# Designing a minibinder against HypA

The target is the hydrogenase maturation factor HypA from Planctomycetota.

Target sequence: MHEQSLIRALLRQVEQIRIENGGLAVVDIQVEIGPLAGVEPLLLESAYKVVSPEFRMRETHLVVNEVPLTAECPACGTIAVEQTRIVCPQCGQTEVTITAGDEMRLVSVTLQTADERDRPA

Starting binder: QFEPPDIYLVGGRLKIELSFPLNGAPERLLMKLERVGDELLAMYRVVPADAPDDAPFGEPDTDPVRVRELQ

This is the structural model for those sequences.
Amino acid sequence: MHEQSLIRALLRQVEQIRIENGGLAVVDIQVEIGPLAGVEPLLLESAYKVVSPEFRMRETHLVVNEVPLTAECPACGTIAVEQTRIVCPQCGQTEVTITAGDEMRLVSVTLQTADERDRPA
Amino acid sequence: QFEPPDIYLVGGRLKIELSFPLNGAPERLLMKLERVGDELLAMYRVVPADAPDDAPFGEPDTDPVRVRELQ
């Protein structure tokens, strides 16, 4: 499943960060997805529940943030576009360049620090 | 193009803010933290996605970055 493969890539990256830093517990993970990333938010969250036990992250919170599709218009600068109609909403031209909203991106990882030894039991 | 993460420590938690693509990710991000005196420093390395999971950190791609401690 496409979403499961994306979640495995996500959790492998998070696991690498965790291992390099002493096996700290992962508290939450935030990702951004845009309209052209080819990813359905609810399917991604369902895939997370299936895959996260493989990485011992069943209790880690996945936060999925949807972001708009953004492009650069030569005449108007940065503008928002609809995925069904890639045109500048200000001037109507079609020669715009997508600058954001076409990917899934990892944007935040929160770890519980190794300094738990400094905390009272 | 890779931008170094922003990292800060608050309430016993380490928050790493980054922007890393996941679609067909050709690369992985390694991060190492070291405490030097009163400072917590972060170093980063970008490796191929197929690099061994148990490979040592090696030489960082960036100079050390001070982790901002809050509260």

All structures here are computed, so every effect on binding is a prediction rather than a measurement.

## The binder's third strand and nearby loops

The mutant L29->V + L33->Q + D53->N is far less likely to bind than the starting design, by the model. Originally, the backbones of L29 and L33 hydrogen-bond to target Q13 and N21, respectively, and D53 forms a salt bridge with target R12. Asparagine gives up that charge, but without a reliable modelled complex the loss cannot be traced to any one edit.

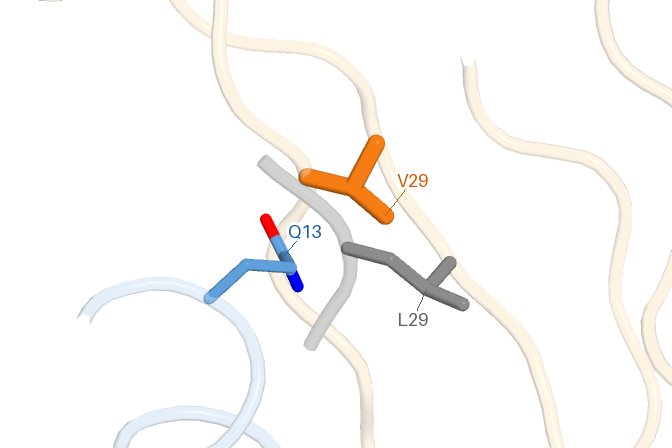
L29->V beside target Q13, with the old side chain gray, the new one orange and target residues blue, as in all close-ups. Only one of the repeated predictions is pictured each time, with dashes for its possible hydrogen bonds; the text counts only contacts that most of the models share.

G11->D + L22->Y + R28->D is predicted to be tolerated. Binder position 11 stays clear of the target. Y22 keeps the backbone bond to target M104 and the contact with L10, trading L106 for A9. D28 removes a positive charge near target R12, while binder L30 loses contact with target Q16. Gains and losses may cancel, and the starting sequence remains the working design.

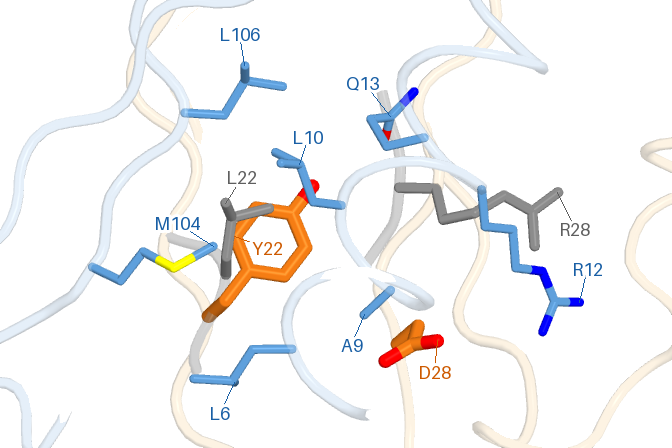
L22->Y and R28->D among target L6, A9, L10, R12, Q13, M104 and L106.

With M31->H + R35->K + A51->V, the binder is much less likely to bind, by the model, and cannot be placed with confidence. In the working design, M31's backbone bonds to target N21, R35 pairs with target D115, and A51 grazes target R12. Lysine keeps the positive charge, so these contacts offer no obvious explanation.

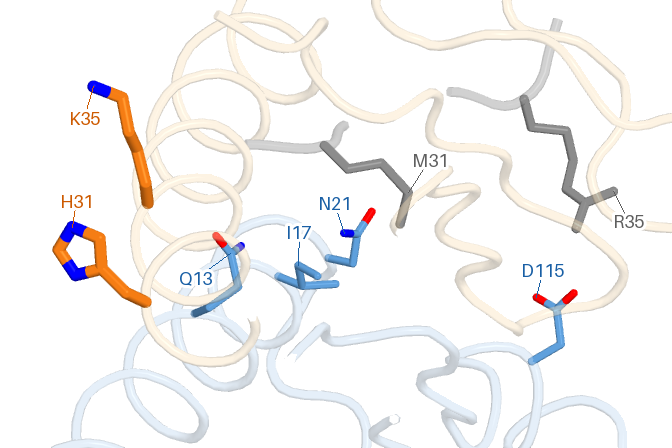
M31->H and R35->K laid onto the earlier pose, with target Q13, I17, N21 and D115.

## The binder's second strand and its flanks

R13->K + F20->Q + R28->F gives a far poorer predicted binder, with no dependable position on the target. Binder R13 normally lies against target V27, T110 and Q112, and F20 pairs its backbone with target L106. Losing arginine's flat guanidinium group, or making position 20 polar, could unsettle this stretch, though R28, beside target R12, changes too.

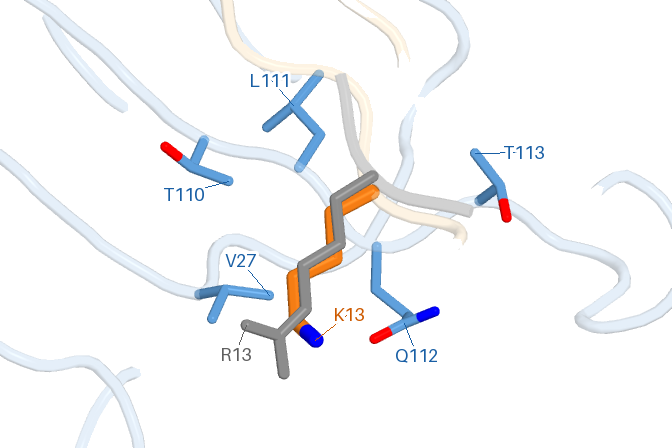
R13->K beside target V27, T110, L111, Q112 and T113.

R13->A + L18->E + L30->F is predicted to be severely damaging, and no convincing complex emerges. Alanine removes most of the side chain that covers target V27 and T110. Glutamate puts a charge where L18 rests on target L106, V107 and S108, a largely nonpolar patch. Either could be costly, as could replacing L30 against target Q16.

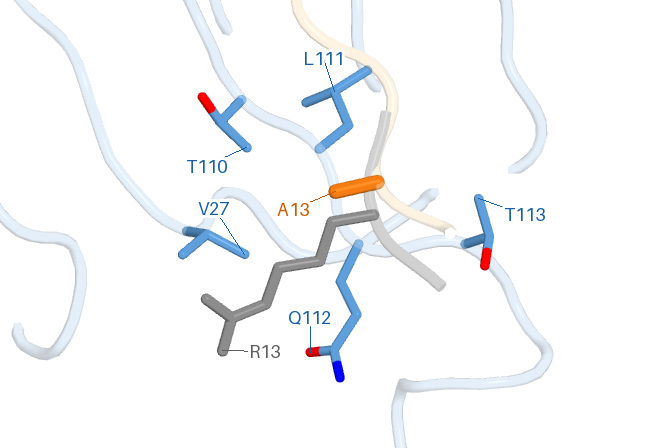
R13->A with target V27, T110, L111, Q112 and T113.

The mutant G12->S + L18->V is a poorer predicted binder. S12 retains the backbone bonds to target Q112 and T113 and adds a side-chain bond to Q112. The shorter V18 still meets target L106 and V107 but no longer reaches S108. Reduced packing, or the loss of glycine's flexibility, may outweigh the added bond.

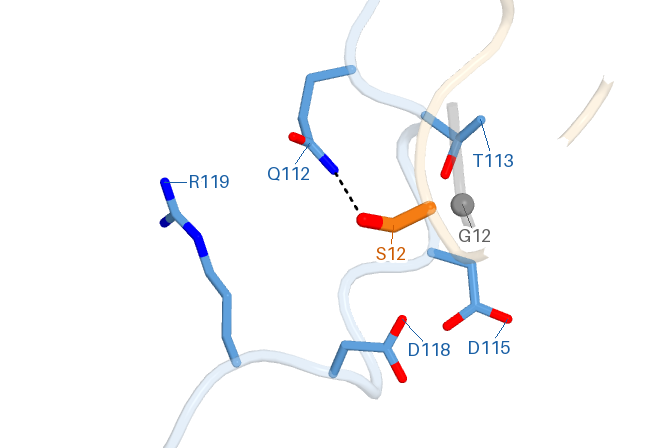
G12->S near target Q112, T113, D115, D118 and R119.

## Contacts with the target's strand and helix

F20->M + L29->F is predicted to be advantageous and becomes the working design. M20 preserves the backbone pairing with target L106. F29 keeps its backbone bond to target Q13 and now also rests on I17 in the target helix. That hydrophobic contact may help, although the edits are not tested separately.

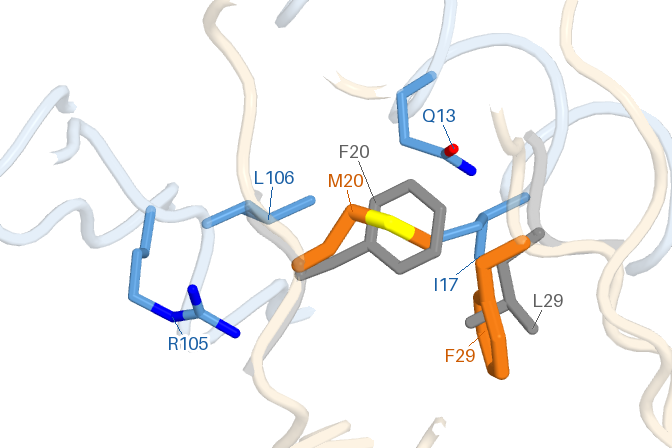
F20->M and L29->F with target Q13, I17, R105 and L106.

By the model, E17->P + L22->M + R28->Y is far less likely to bind, and its placement is uncertain. Binder E17 only brushes target V107, but it sits in the second strand, which proline could distort because it lacks a backbone NH. The mutant also replaces L22, nestled against target L10, M104 and L106, and R28, which now hydrogen-bonds to target Q16.

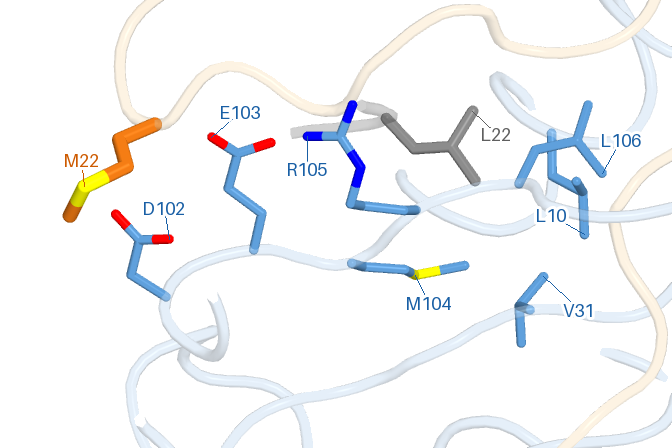
L22->M laid onto the earlier pose, with target L10, V31 and D102 through L106.

A far poorer predicted binder also results from G12->H + K15->Y + I16->D, for which no trustworthy complex is found. Binder G12 and I16 pair their backbones with target T113 and V109, while K15 has only glancing contacts. Histidine may crowd the glycine loop, and aspartate, a poor strand former, may disrupt the pairing.

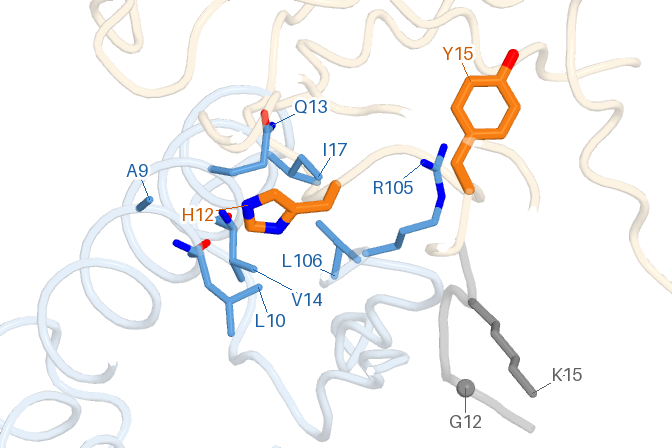
G12->H and K15->Y laid onto the earlier pose, with target A9, L10, Q13, V14, I17, R105 and L106.

R13->H + L18->F + N23->M is predicted to be damaging. H13 keeps arginine's hydrogen bond to target Q112, and F18 extends its contacts to target S108 and V109. M23 lies against target L6, E103 and M104 but cannot make asparagine's bonds to the backbone of target A37 and M104. Binder R28 also loses its bond to target Q16. The extra packing apparently does not compensate.

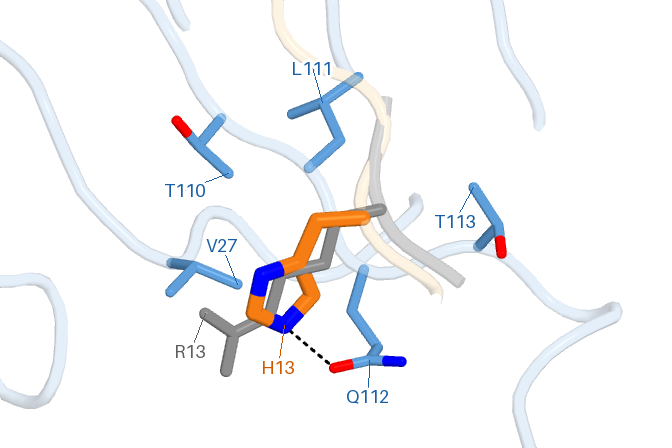
R13->H against target V27, T110, L111, Q112 and T113.

The edits M20->D + R28->F + K32->T make the design much less likely to bind, by the model, leaving its orientation unresolved. Aspartate brings a charge to the position paired with target L106, and phenylalanine cannot reproduce R28's bond to target Q16. K32 only skims target E20 and N21, so the other edits are the likelier causes.

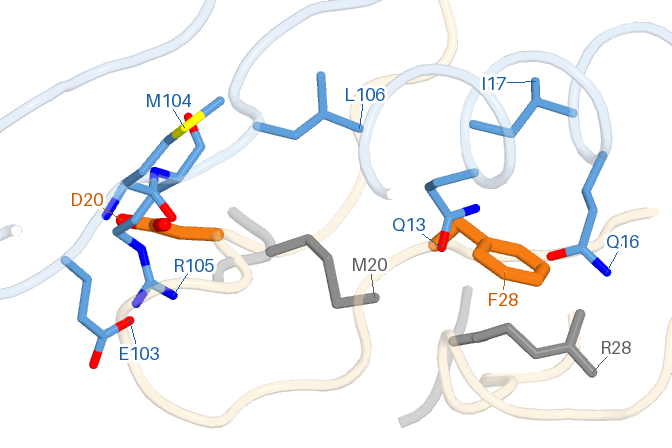
M20->D and R28->F laid onto the earlier pose, with target Q13, Q16, I17 and E103 through L106.

M20->I + P21->D + F29->L yields a poorer predicted binder. I20 gains contact with target Q13 and L106, but D21 moves from target R105 to the acidic E103, and L29 gives up target I17. Hydrogen bonds from binder S19, N23 and R28 to target R105, M104 and Q16 also disappear. The losses around positions 19 to 23 suggest a disturbed loop.

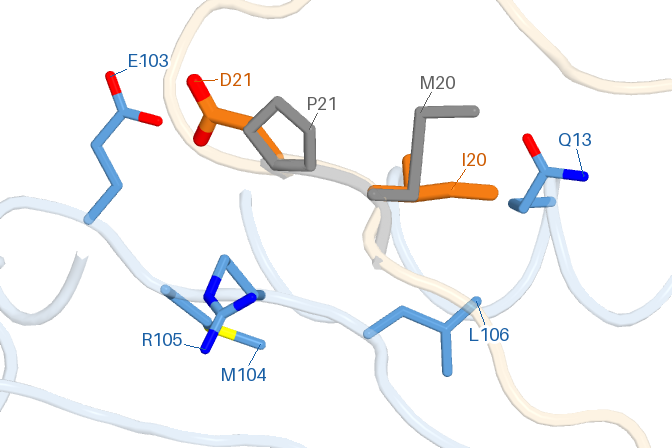
M20->I and P21->D with target Q13 and E103 through L106.

The model rates R13->H + S19->W + P21->S as less likely to bind. H13 adds contact with target L111 but lacks the bond to Q112. W19 meets target E32 and V107 and pairs its backbone with L106 and V107, while S21 bonds to target E103. Both abandon target R105, previously held by S19's hydrogen bonds and P21's ring, which may account for the decline.

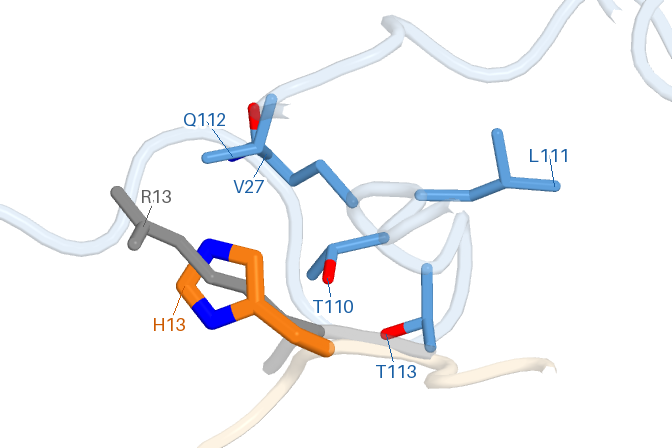
R13->H alongside target V27, T110, L111, Q112 and T113.

E17->S + P21->D is predicted to be strongly damaging. S17 touches target V107 as lightly as glutamate does. D21 gains a salt bridge to target R105 but sits near the like-charged E103, and binder S19 loses its backbone bond to R105. Repulsion and the loss of proline's rigidity may cancel any benefit from the salt bridge.

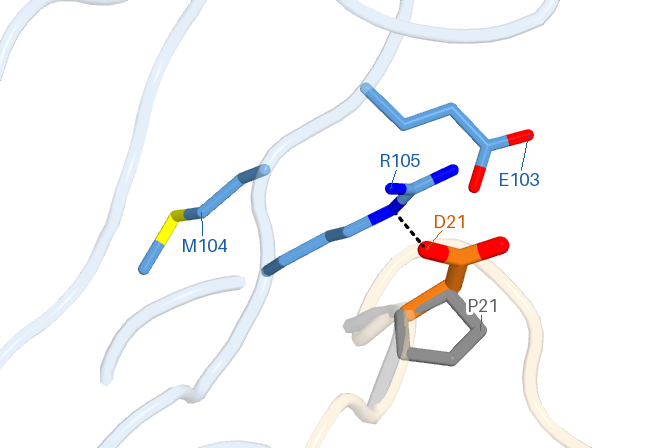
P21->D beside target E103, M104 and R105.

## Along the target helix

E3->V + F29->T is a much poorer predicted binder. Position 3 has no lasting target contact in either form. The binder shifts, with T29 leaving target Q13 and I17 to bond to the backbone of target I19, E20 and G22. Binder P21 loses target R105, and L22 loses its pairing with target M104 and its contact with L106. The small polar threonine is the likelier cause.

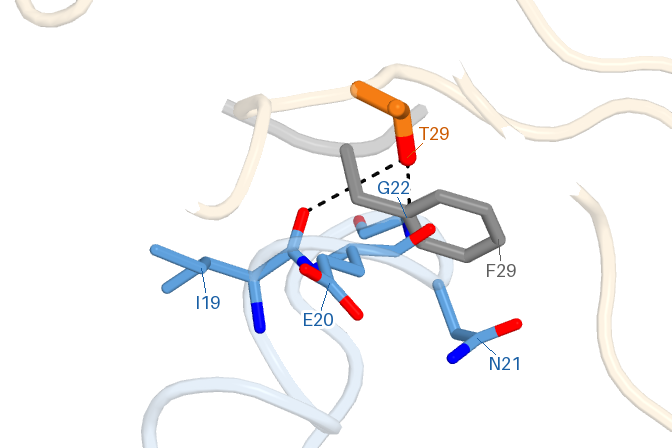
F29->T with the old binder laid onto the new pose, near target I19, E20, N21 and G22.

M20->F + L30->R + L33->I is more likely to bind, by the model, and takes over as the working design. The restored F20 and the new I33 keep their backbone bonds to target L106 and N21. R30 still lies along target Q16 and adds a salt bridge to E20. Arginine's long stem and charged tip suit this polar helix surface and plausibly explain the gain.

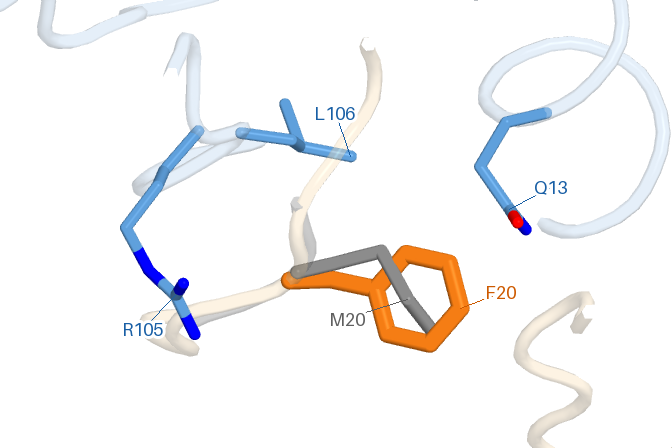
M20->F with target Q13, R105 and L106.

P4->I + F20->I is predicted to be damaging. Position 4 remains away from the target. I20 again contacts target Q13 and L106, and binder M31 gains a backbone bond to target E20, but binder L18 no longer rests on target V107. Both mutants carrying I20 fall back, so branching close to the backbone may fit this loop badly.

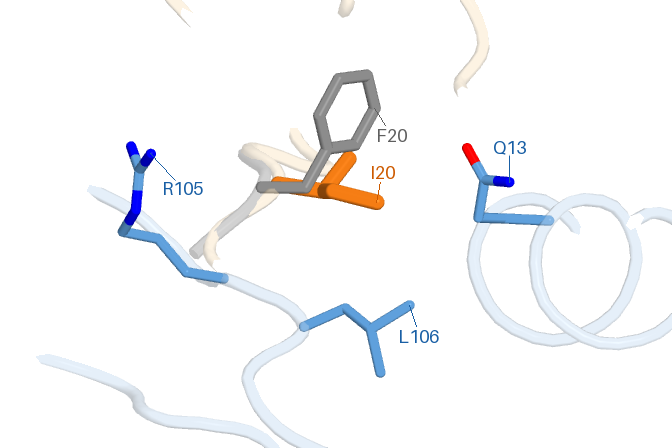
F20->I beside target Q13, R105 and L106.

F29->V + M31->F + I33->V produces a far poorer predicted binder. The backbone bonds to target Q13 and N21 survive, V29 leans on Q13, and F31 takes over the contact with target I17. These contacts do not explain so large a drop, although every mutant with valine or threonine at 29 fares badly.

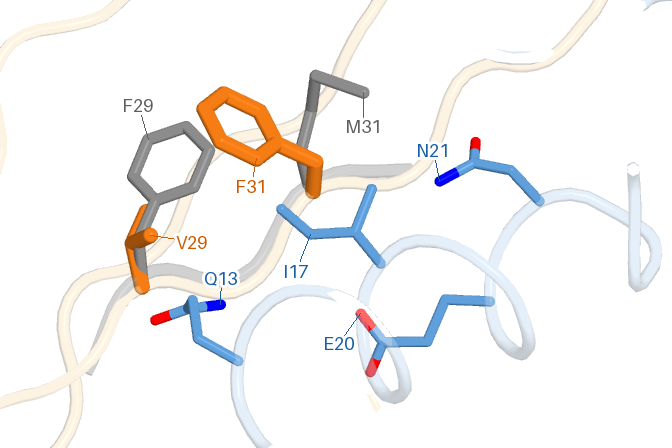
M31->F and F29->V with target Q13, I17, E20 and N21.

E17->H + F29->L + P64->Y is a better predicted binder and becomes the working design. H17 grazes target V107 and S108, Y64 makes no steady target contact, and L29 keeps its bond to target Q13 while releasing I17. Binder L18, F20 and M31 gain contacts with target S108, Q13 and E20, respectively. Near target R12, both the repulsion from binder R28 and the salt bridge from D53 disappear. No single edit can be credited, but the I17 contact appears dispensable.

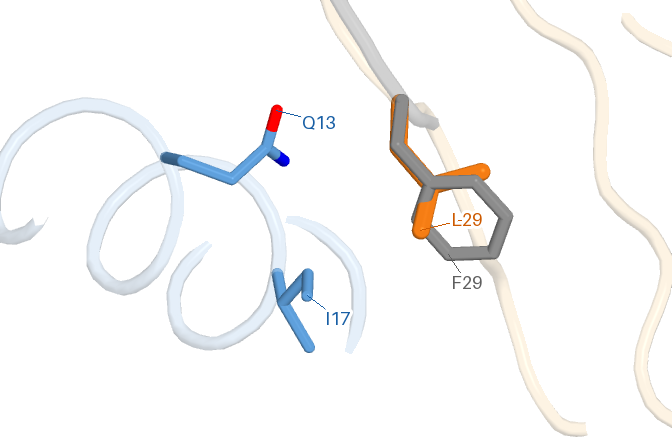
F29->L beside target Q13 and I17.

## The complete interface

This last mutant is the best overall and a far better predicted binder than the start, with a confidently modelled interface. Positions 20 and 29 have returned to their original residues, leaving the net edits E17->H + L30->R + L33->I + P64->Y.

Final binder: QFEPPDIYLVGGRLKIHLSFPLNGAPERLRMKIERVGDELLAMYRVVPADAPDDAPFGEPDTDYVRVRELQ

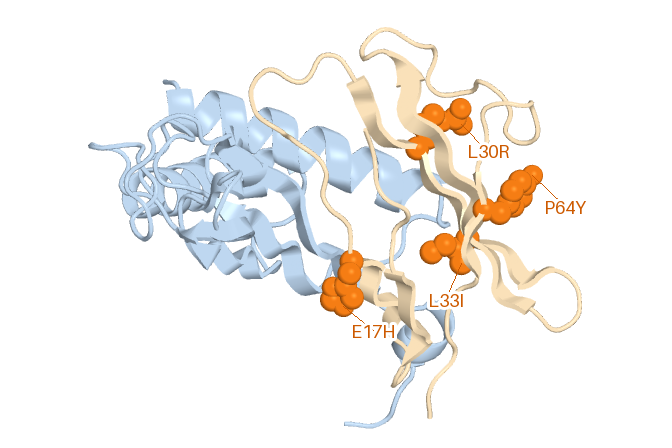
The final complex, with the target pale blue, the binder pale orange and side chains that differ from the start as orange spheres.

The predictions favor a binder that pairs its backbone along target M104 to T113, through binder positions 12, 14, 16, 18, 20 and 22. The preferred side chains here are glycine at 12, arginine at 13 over target V27, T110 and Q112, leucine at 18, and phenylalanine or methionine at 20. Position 22 suits a large hydrophobic residue against target L10 and M104. S19 and P21 hold target R105, while N23 bonds to the backbone of target A37 and M104.

On the target's helical side, the predictions favor backbone bonds from binder 29, 31 and 33 to target Q13, E20 and N21, with leucine or phenylalanine at 29. Arginines at 28 and 30 complement target Q16 and E20.

Because the edits come in groups, the warnings are inferences. The predictions argue against acidic residues at binder 16, 18, 20 and 21, proline at 17, isoleucine at 20, aromatic residues at 28, and valine or threonine at 29. They also argue against adding a contact at the expense of the hydrogen bonds around it.